The target is a PadR family transcriptional regulator from Actinomycetes.

Target sequence: MEGGETRGLLSPILLLLIWNRPGHGYDLIDRLADLGVAAVEPGHVYRLLRGLERDQFLVSSWITSRAGPPRRKYEITASGLSDLKASMIRLRHLGRVLDTCVALWEEPRPPDAGPSRSRVVSWQGDSG

Starting binder sequence: VSVDEFYRALALEIQRLEEAGDEEDEFIMAFAMDVLGAVIEEDPDAPDEEILERLYRRLRKHMSPEEYQRFERAMRRALRRLAAQ

A model of the two together, with the target as the first chain:
């Protein structure tokens, strides 16, 4: 599942990744790609992270560096974990629906299900 | 441009964008700051030119062309402002 379809799932996926291992925003973008959620814009990911923190599903802290700028590290909260659990139930259900759809596509079509053999009628909205 | 100048310009621009409520550019610049931090941590002793080269390579890898253009414009503004101080 890639592109537009995974866009609506980015928030629960980000929570899942952070629950699995707390991390920085840049690292999460690489980890999304490893899950097959590629071609996400970094600006969108950072917007989602700030939203999740604003909703108190995440907390962050600044990690100091000896040689570079401080980096923000995200960790999941108890309410974030509760939201993640609910999201995983919904994702499991979505997975079953998608499997069913693919299975239907792979089944032999019923008789009389072929493309229409009637002439195509234009529906431009008038008789003109 | 040195890494220190790049960092200072980037930090000031993030603050300015936050105060202006320009969230789209703010988040793009925040990503660039995190990448800068990651590149420095990988090899703190690398020359500034190499650090910046690795940074730009990763920005181009991850940013869409539109995001990269926005980053370049914001960064150019920030560097000009820093130089004028």
């Amino acid at each position: 599942m890639e592109g537009g379809e995974t866009r609506g799932l980015l928030s629960p996926i980000l929570l899942l990744l952070i629950w699995n291992r707390p991390g920085h925003g840049y690292d999460l973008i690489d980890r999304l790609a490893d899950l097959g959620v590629a071609a996400v814009e970094p600006g969108h990911v950072y917007r989602l992270l700030r939203g999740l923190e604003r909703d108190q599903f995440l907390v962050s802290s600044w990690i100091t560096s000896r040689a570079g700028p401080p980096r923000r590290k995200y960790e999941i909260t108890a309410s974030g974990l509760s939201d993640l659990k609910a999201s995983m139930i919904r994702l499991r259900h979505l997975g079953r629906v998608l499997d069913t759809c693919v299975a239907l596509w792979e089944e032999p079509r019923p008789p009389d299900a072929g493309p229409s053999r009637s002439r195509v009628v234009s529906w431009q909205g008038d008789s003109g | 441009v040195s890494v220190d100048e790049f960092y200072r310009a980037l930090a000031l621009e993030i603050q300015r964008l936050e105060e202006a409520g320009d969230e789209e550019d703010e988040f793009i610049m925040a990503f660039a700051m995190d990448v800068l931090g990651a590149v420095i941590e990988e090899d703190p002793d690398a020359p500034d030119e190499e650090i910046l080269e690795r940074l730009y390579r990763r920005l181009r890898k991850h940013m869409s062309p539109e995001e990269y253009q926005r980053f370049e414009r914001a960064m150019r503004r920030a560097l000009r402002r820093l130089a004028a101080q």

Every structure and binding outcome described here is predicted by computation, and none has been measured.

The first variant, A30E with G37A, is predicted to bind more tightly than the starting design. Both positions lie on the binder's second helix. Glu30 still rests against the target's Tyr46, as alanine did, and adds a salt bridge to Arg50. Gly37 only grazed the target's Pro69 and Arg71, whereas alanine's methyl group sits against them, and alanine generally suits a helix better. Either mutation could be responsible, and both are carried forward.

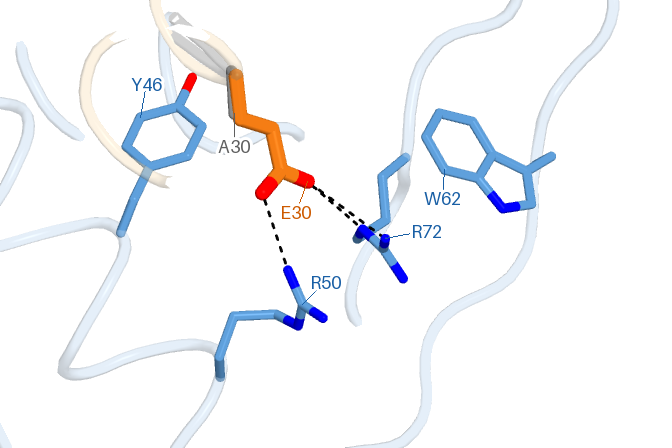
A30E beside target Tyr46, Arg50, Trp62 and Arg72, with the old side chain gray, the new one orange and the target's residues blue. Here and below, any dashes link polar atoms that lie close in one sampled model; some don't hold up in repeat predictions, and the text doesn't count them.

Y7F with F31I scores far below the best design so far, and the binder can no longer be placed reliably on the target. Tyr7, on the first helix, lay against the target's Pro69, while Phe31 spanned its Tyr26, Ile29, Pro42 and Tyr46. A shorter, branched isoleucine may fill that hydrophobic patch poorly, though there are no new contacts to inspect.

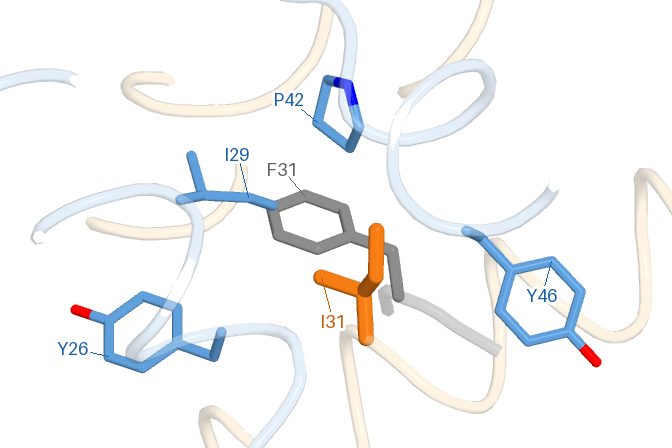
F31I among target Tyr26, Ile29, Pro42 and Tyr46.

Predicted binding is greatly reduced by F27E, E30D and A38W together. Glu27 keeps phenylalanine's neighbors and pairs with the target's Arg47, and Asp30 keeps the bridge to Arg50. Trp38, however, extends beyond the target's Tyr26 to Arg71, and the binder's Asp34 loses its salt bridge to that arginine and its backbone hydrogen bond to Tyr26. The bulky indole plausibly crowds the aspartate.

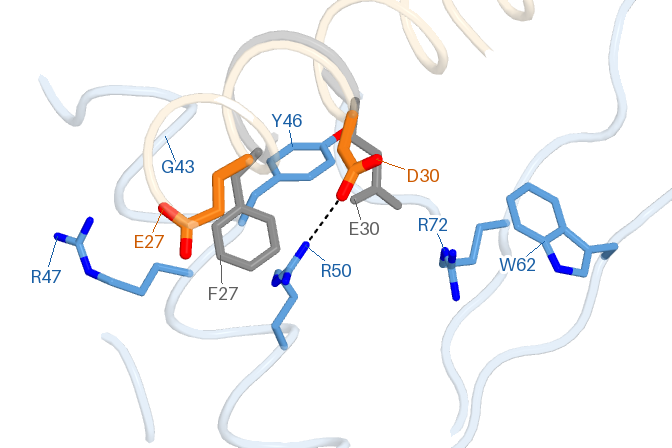
F27E and E30D near target Gly43, Tyr46, Arg47 and Arg50.

Combining F27M with D34N is predicted to impair binding. Met27 preserves most of phenylalanine's contacts but misses the target's Gly43. Asn34 hydrogen-bonds to the target's His24 and Tyr46, yet gives up the bond to the Tyr26 backbone and, being neutral, cannot form a salt bridge with Arg71. The charge at position 34 may matter more than its shape.

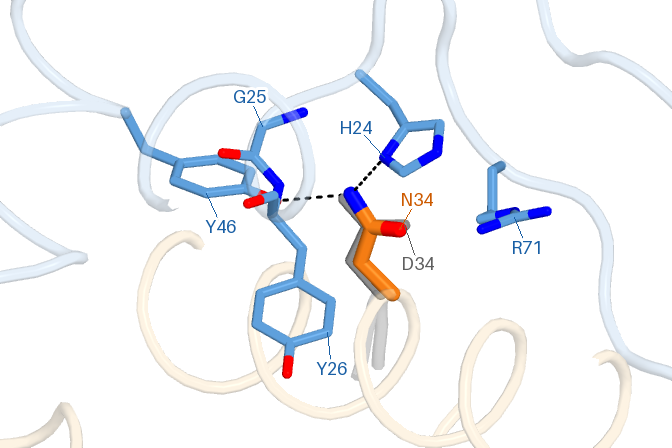
D34N with target His24, Gly25, Tyr26, Tyr46 and Arg71.

The variant with E24Y, I28N and E30W is inferior by the score. Tyr24 makes only glancing contact, while Asn28 gains a hydrogen bond to the backbone of the target's Gly43. Trp30 lies against the target's Tyr46 and Trp62 but sacrifices the bridge to Arg50, and the binder's Ser64 lets go of the target's Glu41. The added contacts apparently do not repay those losses.

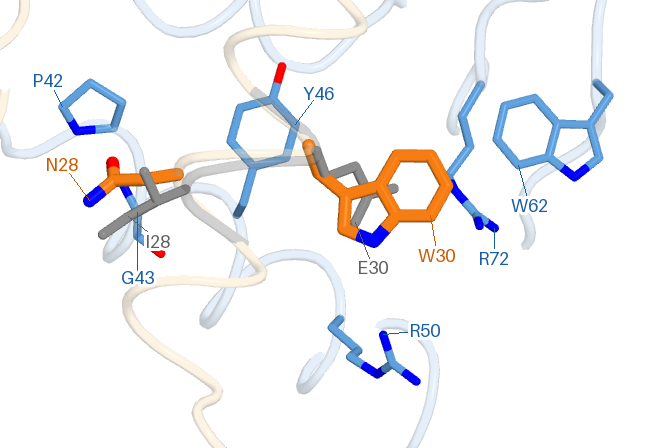
E30W and I28N near target Gly43, Tyr46, Arg50 and Trp62.

With F27A and D34S, the design is predicted to bind much more weakly. Ala27 still meets the target's Gly43 and Tyr46 but falls short of Arg47 and Arg50. Ser34 only skims the target's Tyr26, Tyr46 and Arg71, losing the aspartate's hydrogen bonds and salt bridge. Both side chains seem too short for their sites.

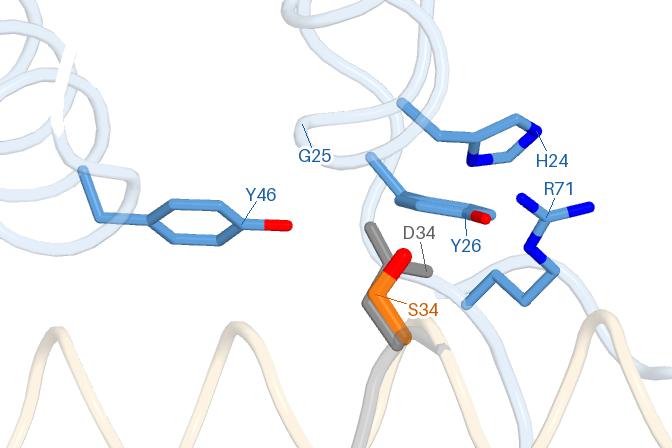
D34S with target His24, Gly25, Tyr26, Tyr46 and Arg71.

D34R with E41S is far inferior by the score and yields no dependable model of the complex. The binder's Asp34 and Glu41 both paired with the target's Arg71, and Glu41 also hydrogen-bonded to Ser65. Removing both acids and bringing a long, positive side chain toward Arg71 would be expected to turn attraction into repulsion.

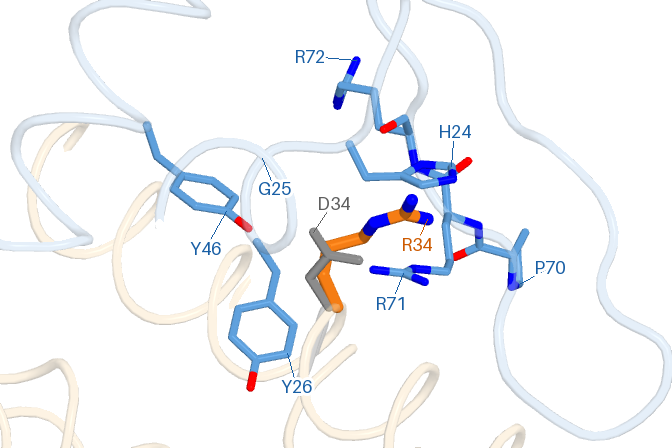
D34R, laid onto the earlier design's pose, near target Tyr26, Tyr46 and Arg71.

E24P and F31L sharply reduce predicted binding. Position 24 has no lasting target contact before or after, though proline can disturb a helix. Leu31 retains the target's Tyr26, Pro42 and Tyr46 but not Ile29, and the binder's Asp34 loses its bridge to Arg71. As with isoleucine, an aliphatic side chain may be unable to cover what the phenyl ring does.

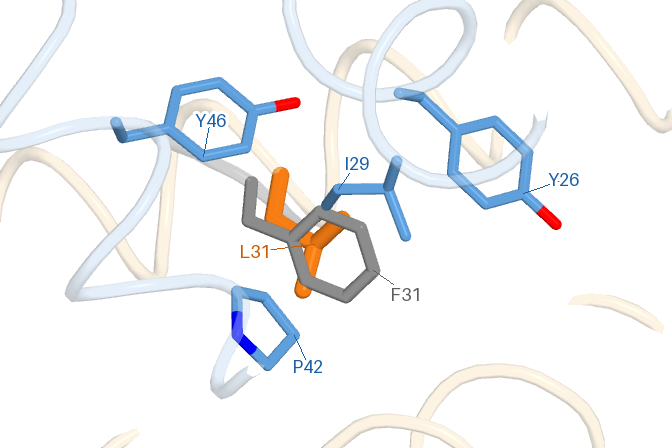
F31L among target Tyr26, Ile29, Pro42 and Tyr46.

F27N with R58V scores above the best design so far. Asn27 gives up phenylalanine's contact with the target's Arg47 but stays against Gly43 and Tyr46 and hydrogen-bonds to Arg50, a reasonable role for an amide beside an arginine. On the third helix, Val58 settles against the target's Tyr26, which Arg58 was only brushing. The binder's Asp34 loses its hydrogen bond to Tyr46, so that bond appears dispensable. Both mutations are kept, and their contributions cannot be separated.

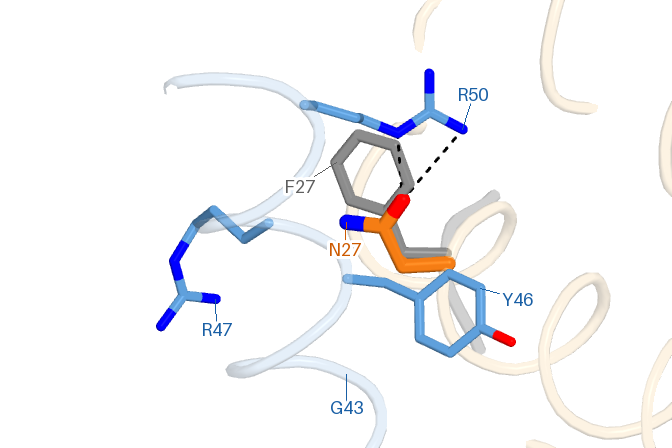
F27N with target Gly43, Tyr46, Arg47 and Arg50.

The pair N27E and E30L is predicted to bind more weakly. Glu27 replaces asparagine's hydrogen bond with salt bridges to the target's Arg47 and Arg50. Leu30 keeps the Tyr46 contact but forfeits the bridges that glutamate was by now making to Arg50 and Arg72. An acid may be more useful at position 30 than at 27.

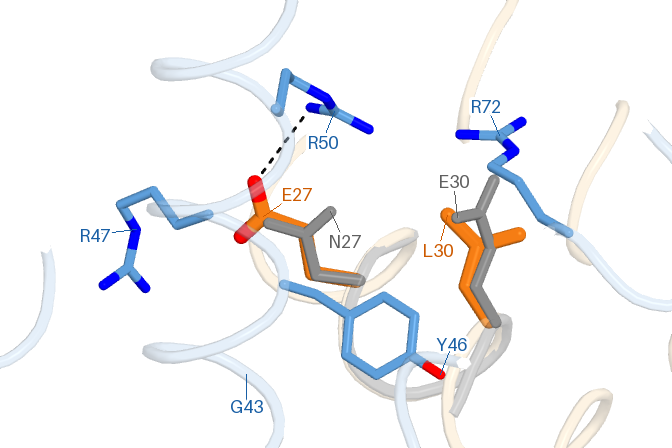
N27E and E30L near target Tyr46, Arg47, Arg50 and Arg72.

Introducing E41K and E67V lowers predicted binding. The binder's Lys41 loses glutamate's hydrogen bond to the target's Ser65 and finds no stable partner. On the fourth helix, Glu67 sat against the target's Glu41, despite their like charges, and hydrogen-bonded to the Gly43 backbone. Valine relieves the repulsion but cannot make that bond, and the binder's Ser64 also loses its bond to the target's Glu41.

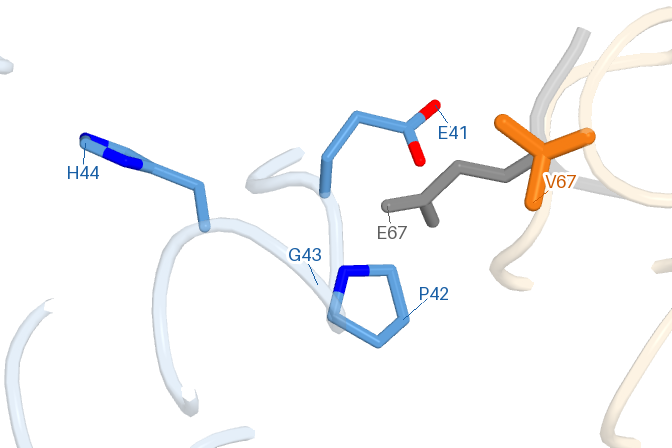
E67V beside target Glu41, Pro42, Gly43 and His44.

A variant carrying D34F, A37E and E67D scores far lower, and its position on the target is unresolved. Phe34 cannot reproduce the aspartate's bonds to the target's Tyr26 and Arg71, Glu37 puts a longer, charged group where a methyl fitted against Pro69 and Arg71, and Asp67 shortens the reach toward Gly43. Any of these could contribute.

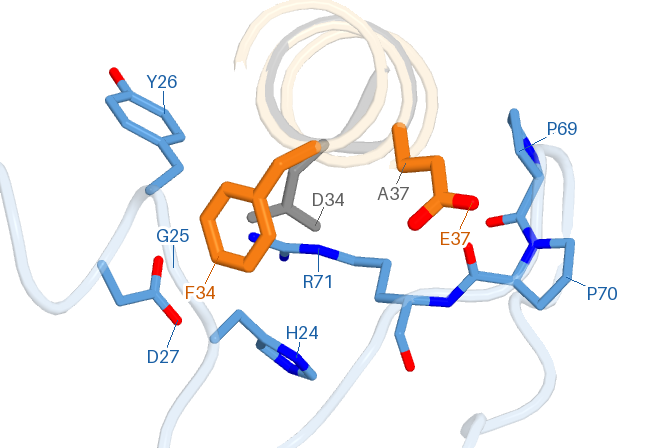
D34F and A37E, laid onto the earlier design's pose, near target Tyr26, Pro69 and Arg71.

E23L, S64N and E67D are together predicted to impair binding severely. Leu23 loses only faint contacts with the target's Arg50 and Arg54, and Asn64, in the loop before the fourth helix, preserves serine's hydrogen bond to the target's Glu41 but fits less closely. Asp67 remains near that same acid while losing the bond to Gly43, so it probably keeps the cost of the charge without the benefit.

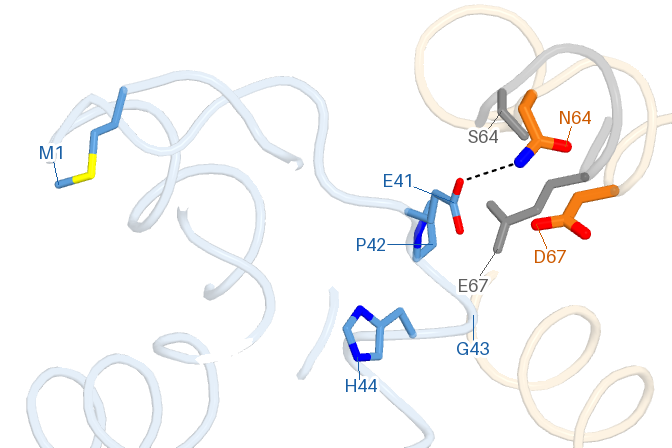
E67D and S64N beside target Glu41, Pro42, Gly43 and His44.

Predicted binding also drops steeply with M63V and E67L. Val63 loses methionine's slight contact with the target's Pro42. Leu67 hardly reaches the target's Glu41 and cannot bond to Gly43, and the binder's Ser64 disengages as well. This end of the interface seems to depend on polar contacts that a hydrophobic residue cannot replace.

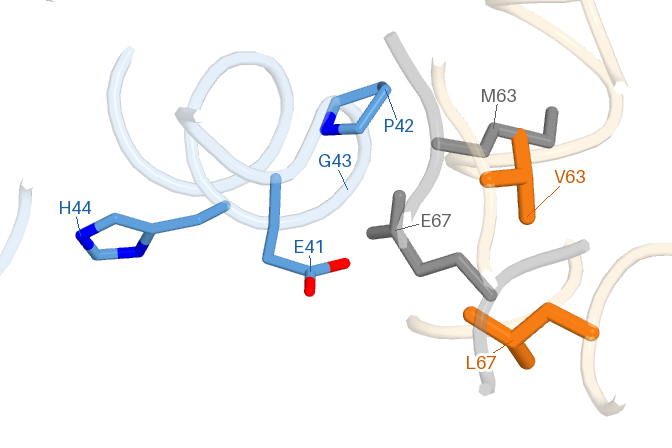
E67L and M63V beside target Glu41, Pro42, Gly43 and His44.

D34N, this time with A38M, is far inferior by the score. Met38 lies against the target's Tyr26 as alanine did, gaining no new partner. Asn34 hydrogen-bonds to the target's Tyr46 but loses both the Tyr26 backbone and Arg71, which again suggests that an amide cannot stand in for this carboxylate.

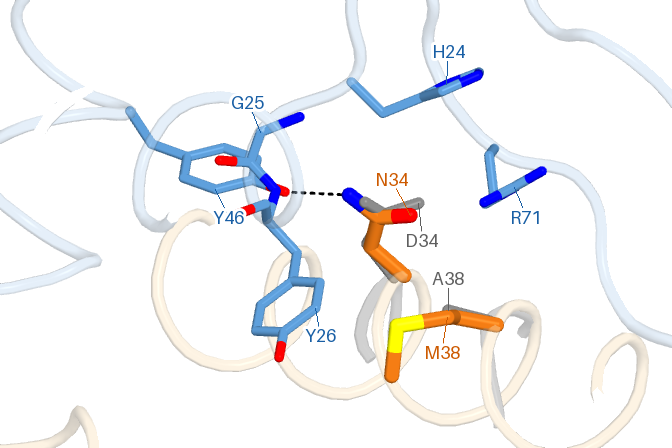
D34N and A38M with target His24, Gly25, Tyr26, Tyr46 and Arg71.

The variant with V58F and S64V is predicted to bind far more weakly. Val64 still touches the target's Glu41 but lacks the hydroxyl to bond with it. Phe58 meets the target's Tyr26, as valine did, while the binder's Phe31 loses that tyrosine and Asp34 loses its bonds to the Tyr26 backbone and Arg71. The larger ring may push its neighbors out of register.

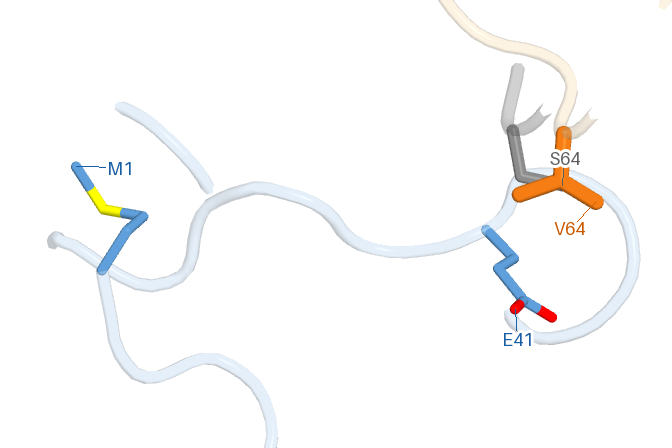
S64V with target Met1 and Glu41.

M33Y, E41Q and H62Y together improve predicted binding. Tyr33 keeps methionine's contact with the target's Pro69, adds Trp62 and hydrogen-bonds to the Pro70 backbone. On the third helix, Tyr62 retains histidine's contacts with the target's Ile29 and Pro42 and reaches its Asp30 with a hydrogen bond. The binder's Gln41 loses the bond to the target's Ser65 and sits only loosely there. The tyrosines, each offering a ring and a hydroxyl, are the likelier source of the gain, but all three mutations go forward.

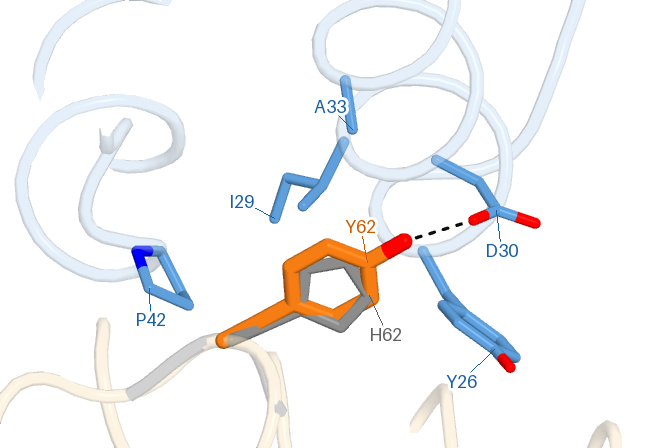
H62Y with target Tyr26, Ile29, Asp30, Ala33 and Pro42.

With E23Y, I28L and I40W, predicted binding is essentially unchanged. Tyr23 makes firmer contact with the target's Arg50 than glutamate did, Leu28 remains marginal beside Gly43, and Trp40 covers the same Gly68 and Pro69 as isoleucine. These peripheral positions appear to tolerate the changes without profiting from them, and the mutations are not retained.

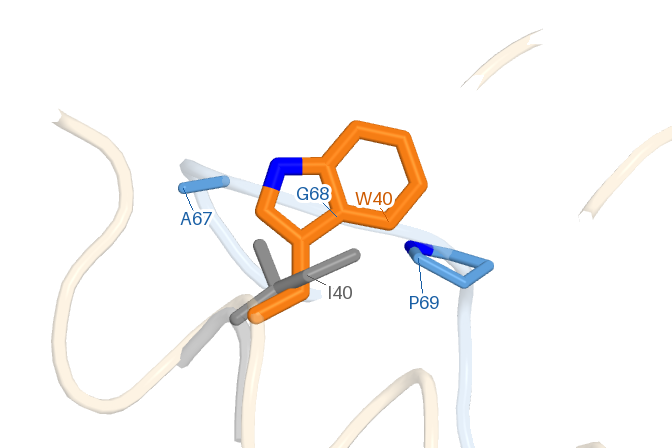
I40W against target Ala67, Gly68 and Pro69.

F31L, Y33Q and E67L score far below the best design so far. Leu31 again misses the target's Ile29. Gln33 loses Pro69 and the bond to Pro70, keeping only a trace of contact with Trp62, and Leu67 gives up the bond to Gly43. The binder's Tyr62 also loses its close fit against the target's Asp30 and Pro42. With so much removed at once, no single mutation can be blamed.

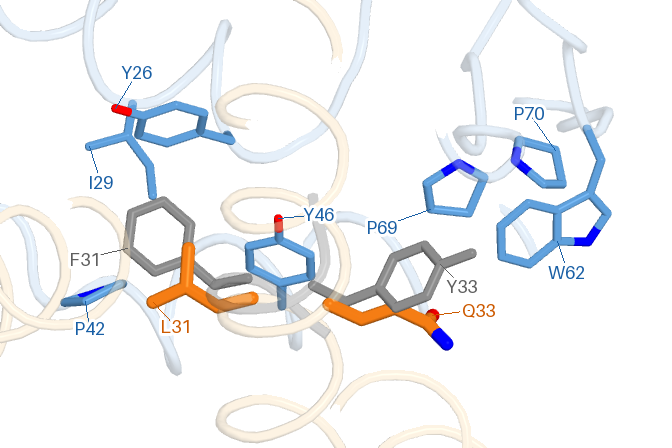
F31L and Y33Q near target Tyr26, Ile29, Tyr46, Trp62, Pro69 and Pro70.

The best design overall carries F27N, A30E, M33Y, G37A, E41Q, R58V and H62Y. It scores far above the starting design, and its interface is modelled with confidence.

Final binder sequence: VSVDEFYRALALEIQRLEEAGDEEDENIMEFAYDVLAAVIQEDPDAPDEEILERLYRVLRKYMSPEEYQRFERAMRRALRRLAAQ

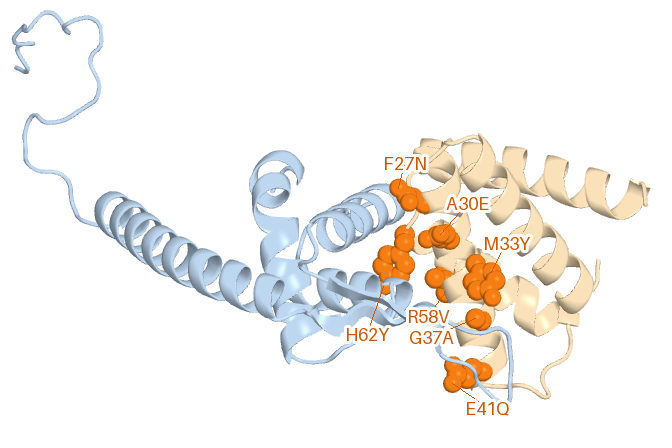
The final complex, with the target pale blue, the binder pale orange and the side chains that differ from the start as orange spheres.

Since mutations always came in groups, the preference at any one position is an inference. The predictions favor a binder whose second helix is anchored by Phe31, covering the target's Tyr26, Ile29, Pro42 and Tyr46, and by Asp34, joining the Tyr26 backbone to Arg71. Every variant that replaced either scores lower. Nearby, they favor a neutral amide at binder position 27 for the target's Arg50, and glutamate at 30, which lies against Tyr46 and ends up paired with Arg72.

Compact side chains suit binder positions 37, 38 and 58: alanine against the target's Pro69 and Arg71, and alanine and valine against its Tyr26. Tyrosines suit positions 33 and 62, where they combine surface contact with hydrogen bonds to the target's Pro70 and Asp30, respectively. The binder's Ser64 and Glu67 are best kept for their bonds to the target's Glu41 and Gly43, despite the like charges.

The predictions argue against removing or reversing the charge at binder position 34, aliphatic replacements at 31, bulk at 38 or 58, and shortened or hydrophobic side chains at 67. Larger rings at peripheral positions 23 and 40 bring no evident benefit.